# Mutating a nanobody against a Croceicoccus naphthovorans globin

The surface covered by the nanobody lay on a globin from Croceicoccus naphthovorans, where three parts of the chain met: an N-terminal loop running into a helix, the end of a central helix with the loop after it, and one face of a helix near the C-terminus. The structures and binding changes described here all came from computation, and none was measured experimentally.

Target sequence: MTTVREPTTPYEALGGADTFRRIVDRFYDLMDSEPRFAELRAMHAADLAPMREALASFLGGWAGGPRDWFEANPGRCMFSVHGEFPIDATTAGQWADAMKQAISEADMPSADLAAQLSQRLTAMARAMGAN

Starting nanobody: DVQLQESGGGLVQAGGSLRLSCAASGSLISFNSVGWWRQAPGKEREFVARIFNNALTYLADSVKGRFTISIDSAENTLALQMNRLKPEDTAVYYCFAEGSRDYWGQGTQVTVSS

Backbone model:
Amino acid sequence: MTTVREPTTPYEALGGADTFRRIVDRFYDLMDSEPRFAELRAMHAADLAPMREALASFLGGWAGGPRDWFEANPGRCMFSVHGEFPIDATTAGQWADAMKQAISEADMPSADLAAQLSQRLTAMARAMGAN
Amino acid sequence: DVQLQESGGGLVQAGGSLRLSCAASGSLISFNSVGWWRQAPGKEREFVARIFNNALTYLADSVKGRFTISIDSAENTLALQMNRLKPEDTAVYYCFAEGSRDYWGQGTQVTVSS
Repeated sequence: MTTVREPTTPYEALGGADTFRRIVDRFYDLMDSEPRFAELRAMHAADLAPMREALASFLGGWAGGPRDWFEANPGRCMFSVHGEFPIDATTAGQWADAMKQAISEADMPSADLAAQLSQRLTAMARAMGAN
Repeated sequence: DVQLQESGGGLVQAGGSLRLSCAASGSLISFNSVGWWRQAPGKEREFVARIFNNALTYLADSVKGRFTISIDSAENTLALQMNRLKPEDTAVYYCFAEGSRDYWGQGTQVTVSS
């Protein structure tokens, strides 16, 4: 049967893996190119390709998509897996700002879900930075 | 085994409101997601609303702005607040929980008269 079904997850509704890759690629492009993200950039290795892959997998599963990242990292969040580098209020703010901008530029099919995604991710980042 | 039991269904006039509840024998916040589906006579079961344990909520387009989904952690119940009901909302409403496996309630009838 070839019927178009209404999405039942934010992941599907936002366009699945392709959308999350676009968000993540833009996020890291901003971090790599704009001086206002320099402190955050300095916490990362020269080659961002592994981070792009990991974050895309995390965000997809976080939004209701495939759970591969969470199955590989039980009981952990993205920031705690990378906890060898101290995240503070400054770098958490930079992370939140870059992510908010990347989401706003992704031309998502649902403004409401984009806003929820942005709000929840920026709040999560800022909470980790307050530690 | 998780047991889900819906309540709060009934007959209501168009424009009215109803609040559905789903009581669970296991902790609702331990699931990946919990939500509501509905099935009208002669139709396939369709998605209504879902809340994920990371607090993201997603509602079907047909109910956005009229329905609200929430969890009461103290009472361990899932709620669906339904406002500005339309005859098209008439259906059996099912509570759903997604974890290591899928769990469904028995359903509660909502009938919206014109």

Residues are numbered sequentially along each chain, not by an antibody scheme. In the starting model, the nanobody's CDR2 made most of the contacts. Its framework residues Trp37 and Phe47 rested against the target's Thr8, and the backbone of its Asp61 hydrogen-bonded to the target's Glu6. Every trial mutated the best nanobody so far, called the parent, and was compared with it.

## Trial 1: Arg50→Tyr/Asn54→Leu

Both mutations fell in CDR2. Arg50 had made two hydrogen bonds to the target's Thr8, one of them to its backbone, whereas Asn54 had no steady contact. The pair was predicted to impair binding severely and was discarded. No reliable complex emerged. A rigid tyrosine probably could not reproduce arginine's hydrogen bonds, although the leucine may have been equally responsible.

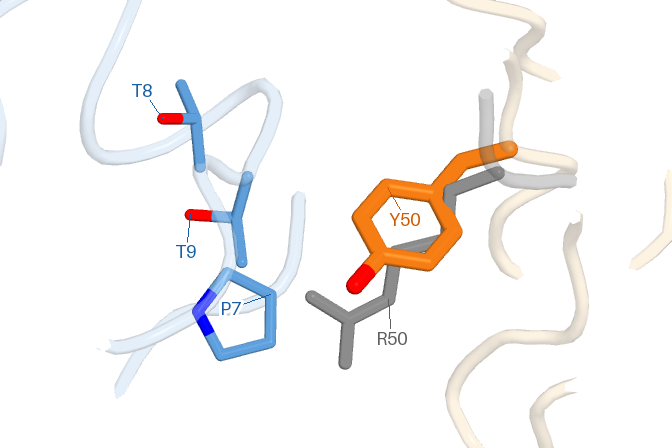
Arg50→Tyr beside the target's Pro7, Thr8 and Thr9, with the old side chain in gray, the new one in orange and target residues in blue. Here and below, any dashes link polar atoms that lie close in one sampled model; the text counts only contacts that most of the models share.

## Trial 2: Asn54→Val

Asn54, without a consistent partner on the target, was next mutated alone. Valine was predicted to be very harmful, so the parent was retained. The variant could not be placed with confidence, and the parent's contacts did not explain why. Asparagine adopts backbone angles that β-branched valine disfavors, so the mutation may have distorted the CDR2 turn.

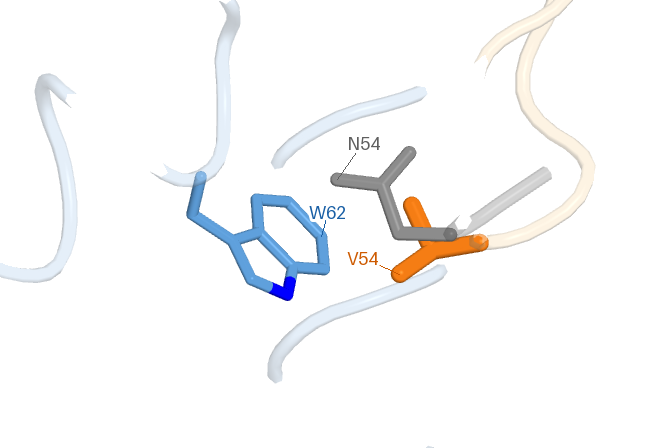
Asn54→Val near the target's Trp62, with the variant overlaid on the parent's pose.

## Trial 3: Ala55→Gln/Tyr58→Leu

In CDR2, Ala55 had only grazed the target's Gln116 and Arg120. Tyr58 had spread across the target's Pro7, Thr8, Thr9, Pro10, Ala13 and Leu113. Together the mutations were predicted to improve binding, and this variant became the parent.

Gln55 packed against the target's Arg120 and hydrogen-bonded to it, while Leu58 covered a smaller patch made of the target's Thr8, Thr9 and Leu113. The nanobody's Thr57 lost one of its two hydrogen bonds to the target's Gln116. Glutamine's reach may have supplied a polar contact unavailable to alanine, and leucine may have fitted its nonpolar surroundings more comfortably, but the two contributions were not separated.

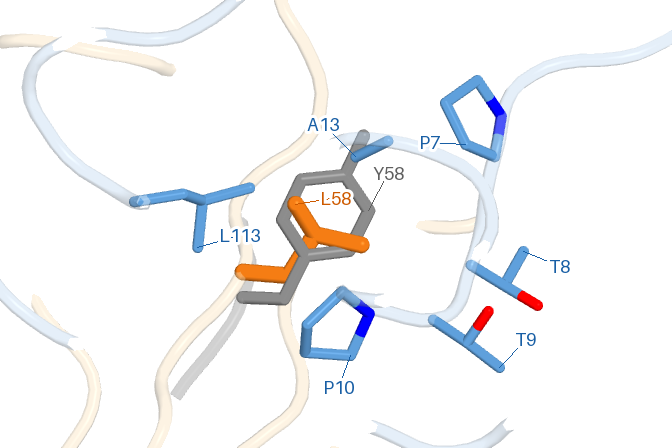
Tyr58→Leu among the target's Pro7, Thr8, Thr9, Pro10, Ala13 and Leu113.

## Trial 4: Asn32→Asp

Asn32, in CDR1, had lightly brushed the target's Arg67. Aspartate was predicted to impair binding and was not kept. Despite its complementary charge, it formed no salt bridge or other steady contact. Elsewhere, the nanobody's Thr57 regained its hydrogen bond to the target's Gln116, but its Leu56 lost touch with the target's Ala63. The new charge apparently found no partner and may have shifted the fit.

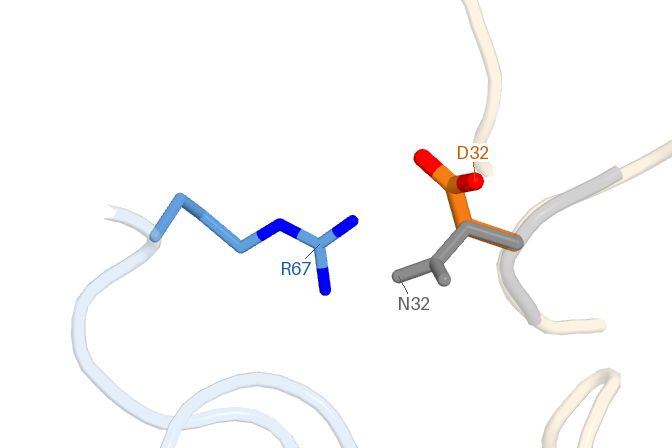
Asn32→Asp near the target's Arg67.

## Trial 5: Leu56→Ser

Leu56 of CDR2 had nestled among the target's Pro10, Trp62, Ala63, Gln116 and Leu117, touching all three parts of the site. Serine was predicted to be highly harmful, and leucine stayed. The model no longer settled on a convincing arrangement of the two proteins. A small, polar side chain presumably left this largely hydrophobic pocket unfilled.

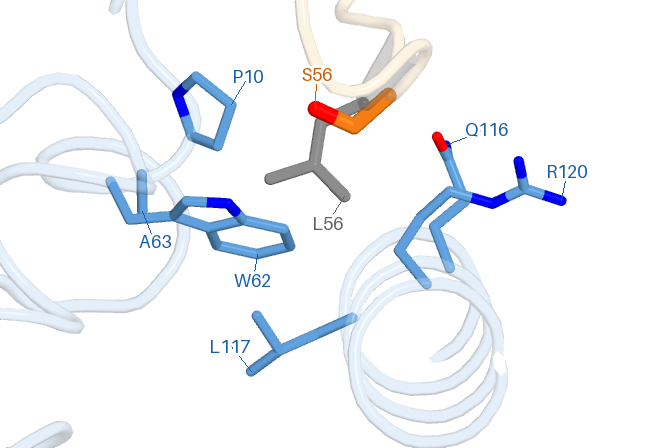
Leu56→Ser overlaid on the parent's pose, amid the target's Pro10, Trp62, Ala63, Gln116, Leu117 and Arg120.

## Trial 6: Phe52→Tyr/Leu58→Val

Phe52, also in CDR2, had lain against the target's Thr9, Pro10 and Gly64, and Leu58 against the target's Thr8, Thr9 and Leu113. This combination was predicted to impair binding greatly and was dropped.

Tyr52 kept the target's Pro10 and Gly64 but lost Thr9. Val58 retained all of leucine's partners and added the target's Pro10. Such modest changes did not account for so large a decline. The extra hydroxyl may have crowded position 52, or the shorter valine may have packed less snugly.

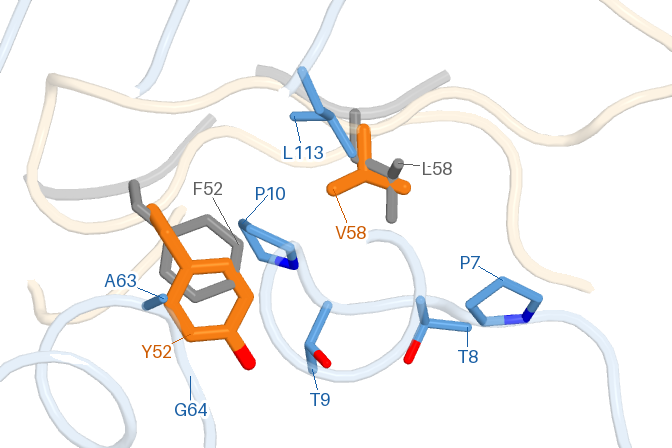
Phe52→Tyr/Leu58→Val with the target's Thr8, Thr9, Pro10, Gly64 and Leu113.

## Trial 7: Arg50→Lys

Arg50 still made both hydrogen bonds to the target's Thr8, and lysine preserved its positive charge. The exchange was predicted to be strongly harmful, leaving the parent unchanged.

Lys50 kept only the bond to the backbone, and the rest of CDR2 rearranged its contacts. Phe52 traded the target's Thr9 for Ala63, and Gln55 gained a backbone hydrogen bond to the target's Arg120. Asn54, which in this parent had packed against the target's Trp62 and bonded to its backbone, lost both contacts, with Asn53 taking over the bond. Charge alone was evidently insufficient, and arginine's broad, flat guanidinium group may have helped to seat the loop.

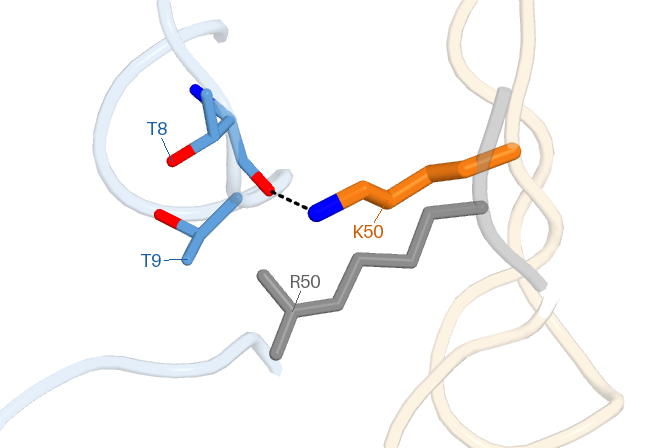
Arg50→Lys beside the target's Thr8 and Thr9.

## Trial 8: Phe52→Gln

Here a flexible amide replaced the ring of Phe52, which had contacted the target's Thr9, Pro10 and Gly64. The mutation was predicted to be helpful and joined Gln55 and Leu58 in a new parent.

Gln52 packed against the target's Pro10, Ala63 and Gly64. The nanobody's Arg50 now leaned on the target's Thr9 and, of its two bonds to Thr8, kept only the one to the backbone. The target's Trp62 gained packing from the nanobody's Asn53 and Gln55 while losing its contacts with Asn54. Glutamine made no hydrogen bond to the target itself, so its slimmer shape may simply have let CDR2 settle better. Because Arg50 gave up a bond here too, that loss alone was unlikely to explain the lysine result.

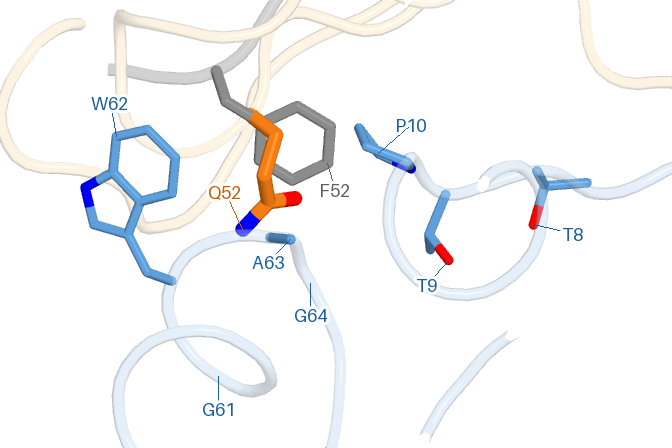
Phe52→Gln near the target's Thr9, Pro10, Trp62, Ala63 and Gly64.

## Trial 9: Thr57→Ser/Leu58→Glu

Thr57 of CDR2 had hydrogen-bonded through its backbone to the target's Gln116. In the new parent, Leu58 covered the target's Thr8, Thr9, Pro10 and Ala13. The double mutation was predicted to impair binding sharply and was set aside. It yielded no trustworthy binding geometry. Serine could in principle have kept a backbone bond, making a charged glutamate on a largely nonpolar patch the likelier cause, though this trial could not distinguish the two.

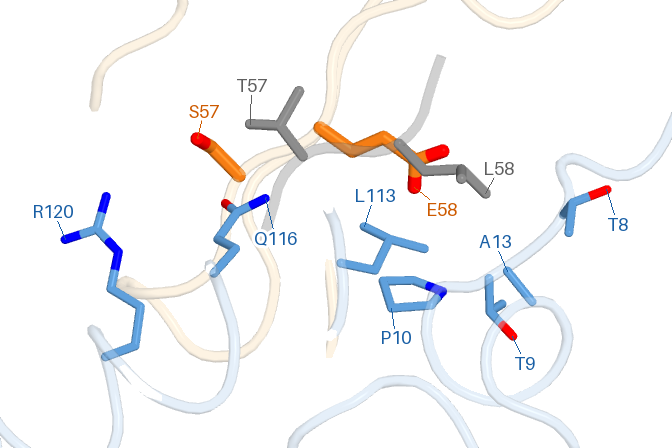
Thr57→Ser/Leu58→Glu with the target's Thr8, Thr9, Pro10, Ala13, Leu113 and Gln116.

## Trial 10: Leu56→Val

Leu56 still occupied the pocket formed by the target's Pro10, Trp62, Ala63, Gln116 and Leu117. Valine, hydrophobic but one carbon smaller, was predicted to be very harmful and was rejected. As with serine, the placement of the nanobody became uncertain. The two results suggested that the pocket required leucine's length and shape as well as nonpolar character.

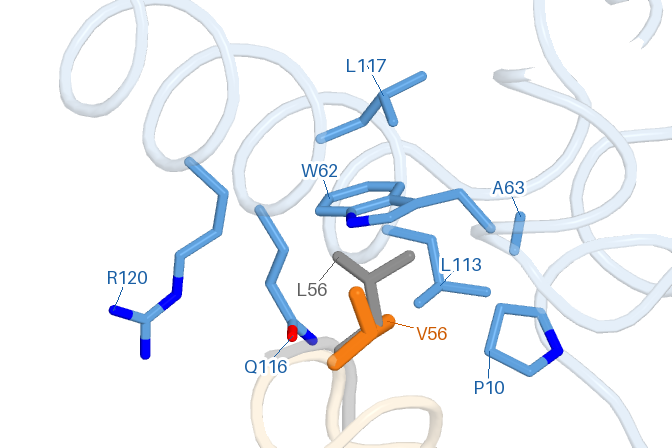
Leu56→Val superimposed on the parent's pose, with the target's Pro10, Trp62, Ala63, Gln116 and Leu117.

## Trial 11: Arg50→Asn/Leu58→Val

Arg50 had bonded to the backbone of the target's Thr8 and packed on Thr9, while Leu58 had touched the target's Thr8, Thr9, Pro10 and Ala13. Shortening both was predicted to impair binding substantially, and the parent stood.

Asn50 preserved the hydrogen bond but not the packing. Val58 kept the target's Thr9 and Pro10, lost Thr8 and Ala13, and picked up Leu113. The hold on the N-terminal loop probably loosened, although neither mutation was tested alone.

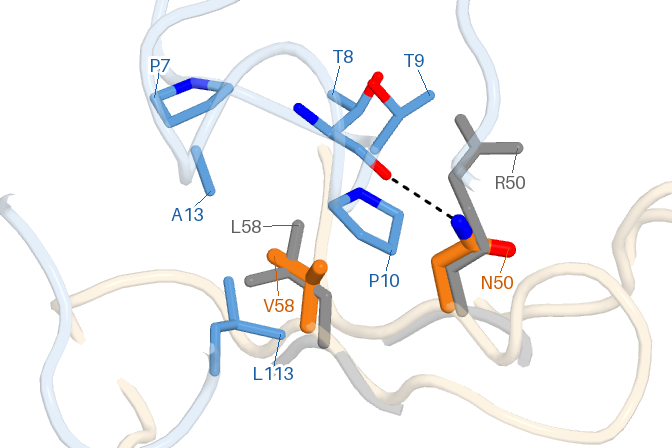
Arg50→Asn/Leu58→Val against the target's Thr8, Thr9, Pro10, Ala13 and Leu113.

## Trial 12: Asn32→His

In this parent, Asn32 packed against the target's Arg67. Histidine was predicted to be harmless but offered no clear gain, so asparagine was retained. His32 maintained the packing and added a hydrogen bond to the same arginine. At the edge of the interface, such a bond may have been worth little more than the bonds to water it replaced.

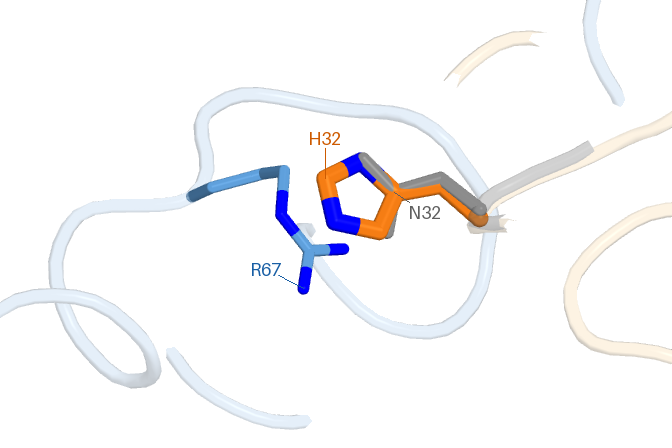
Asn32→His beside the target's Arg67.

## Trial 13: Arg50→Trp/Leu58→Trp

Tryptophans replaced Arg50, which had engaged the target's Thr8 and Thr9, and Leu58, which had touched those residues along with the target's Pro10 and Ala13. The pair was predicted to be severely harmful and went no further. No well-defined complex was obtained. Two bulky rings may have overcrowded the same short stretch of target, and the loss of arginine could itself have been enough.

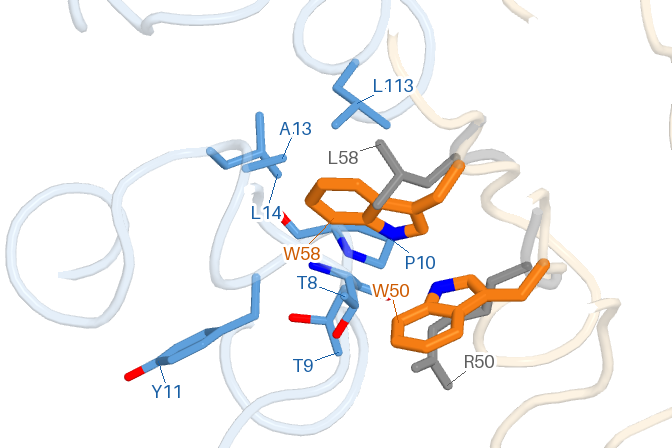
Arg50→Trp/Leu58→Trp laid onto the parent's pose, near the target's Thr8, Thr9, Pro10, Tyr11, Ala13 and Leu113.

## Trial 14: Leu58→Asp

Leu58, resting on the target's Thr8, Thr9, Pro10 and Ala13, was this time mutated alone. Aspartate was predicted to impair binding drastically and was not adopted. The model gave no dependable docking position. Aspartate branches much as leucine does, but its carboxylate would probably have shed water without meeting a compensating charge. This supported the suspicion about glutamate in trial 9.

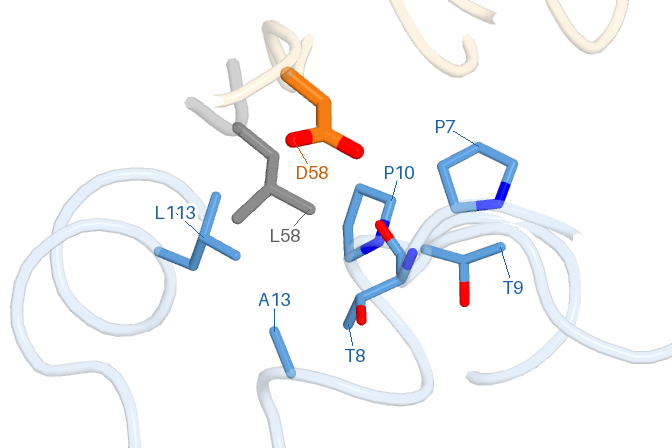
Leu58→Asp among the target's Thr8, Thr9, Pro10, Ala13 and Leu113.

## Trial 15: Thr57→Gln

Thr57 had contacted the target only through its backbone hydrogen bond to Gln116. Glutamine was predicted to leave binding essentially unchanged, and the parent was kept. Gln57 made the same bond, which probably explained the tolerance, since a main-chain interaction need not depend on the side chain.

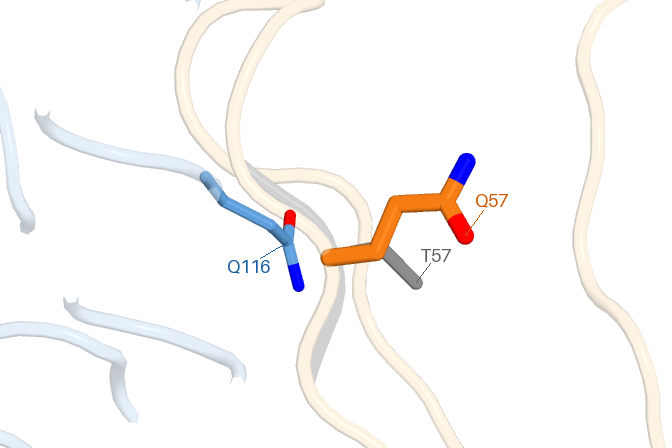
Thr57→Gln next to the target's Gln116.

## The resulting design

The best design was the trial 8 variant, carrying Phe52→Gln/Ala55→Gln/Tyr58→Leu. Its interface was modelled with confidence, and it was predicted to bind far better than the starting nanobody.

Final nanobody: DVQLQESGGGLVQAGGSLRLSCAASGSLISFNSVGWWRQAPGKEREFVARIQNNQLTLLADSVKGRFTISIDSAENTLALQMNRLKPEDTAVYYCFAEGSRDYWGQGTQVTVSS

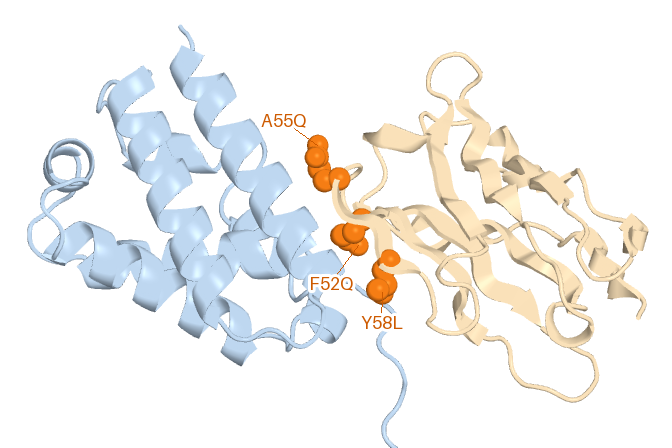
The final complex, with the target in pale blue, the nanobody in pale orange and the side chains that differ from the start as orange spheres.

## What this target wants from a binder

The predictions favored an interface carried by CDR2. Leucine at position 56 filled the pocket around the target's Trp62 and Leu117, and leucine at 58 covered the target's Thr8 to Pro10 and Ala13. Arginine at 50 held the backbone of the target's Thr8 and packed on Thr9, and every variant lacking it fared much worse. Glutamine was preferred to phenylalanine at 52, beside the target's Ala63 and Gly64. Glutamine at 55 reached the target's Trp62 and Arg120, though its predicted benefit was seen only together with Leu58.

Position 57 bonded to the target's Gln116 through its backbone and accepted threonine or glutamine. Position 32 accepted neutral, polar asparagine or histidine beside the target's Arg67. The framework contacts were never varied, including the nanobody's Asp61, which lay close to the like-charged Glu6 of the target.

The predictions argued against shortening Leu56, replacing Arg50 even with lysine, putting valine in place of Asn54, or introducing an acidic side chain at 58 or 32. Valine at 58, tyrosine at 52 and tryptophan at 50 and 58 appeared only in unfavorable pairs, so their individual effects remained uncertain.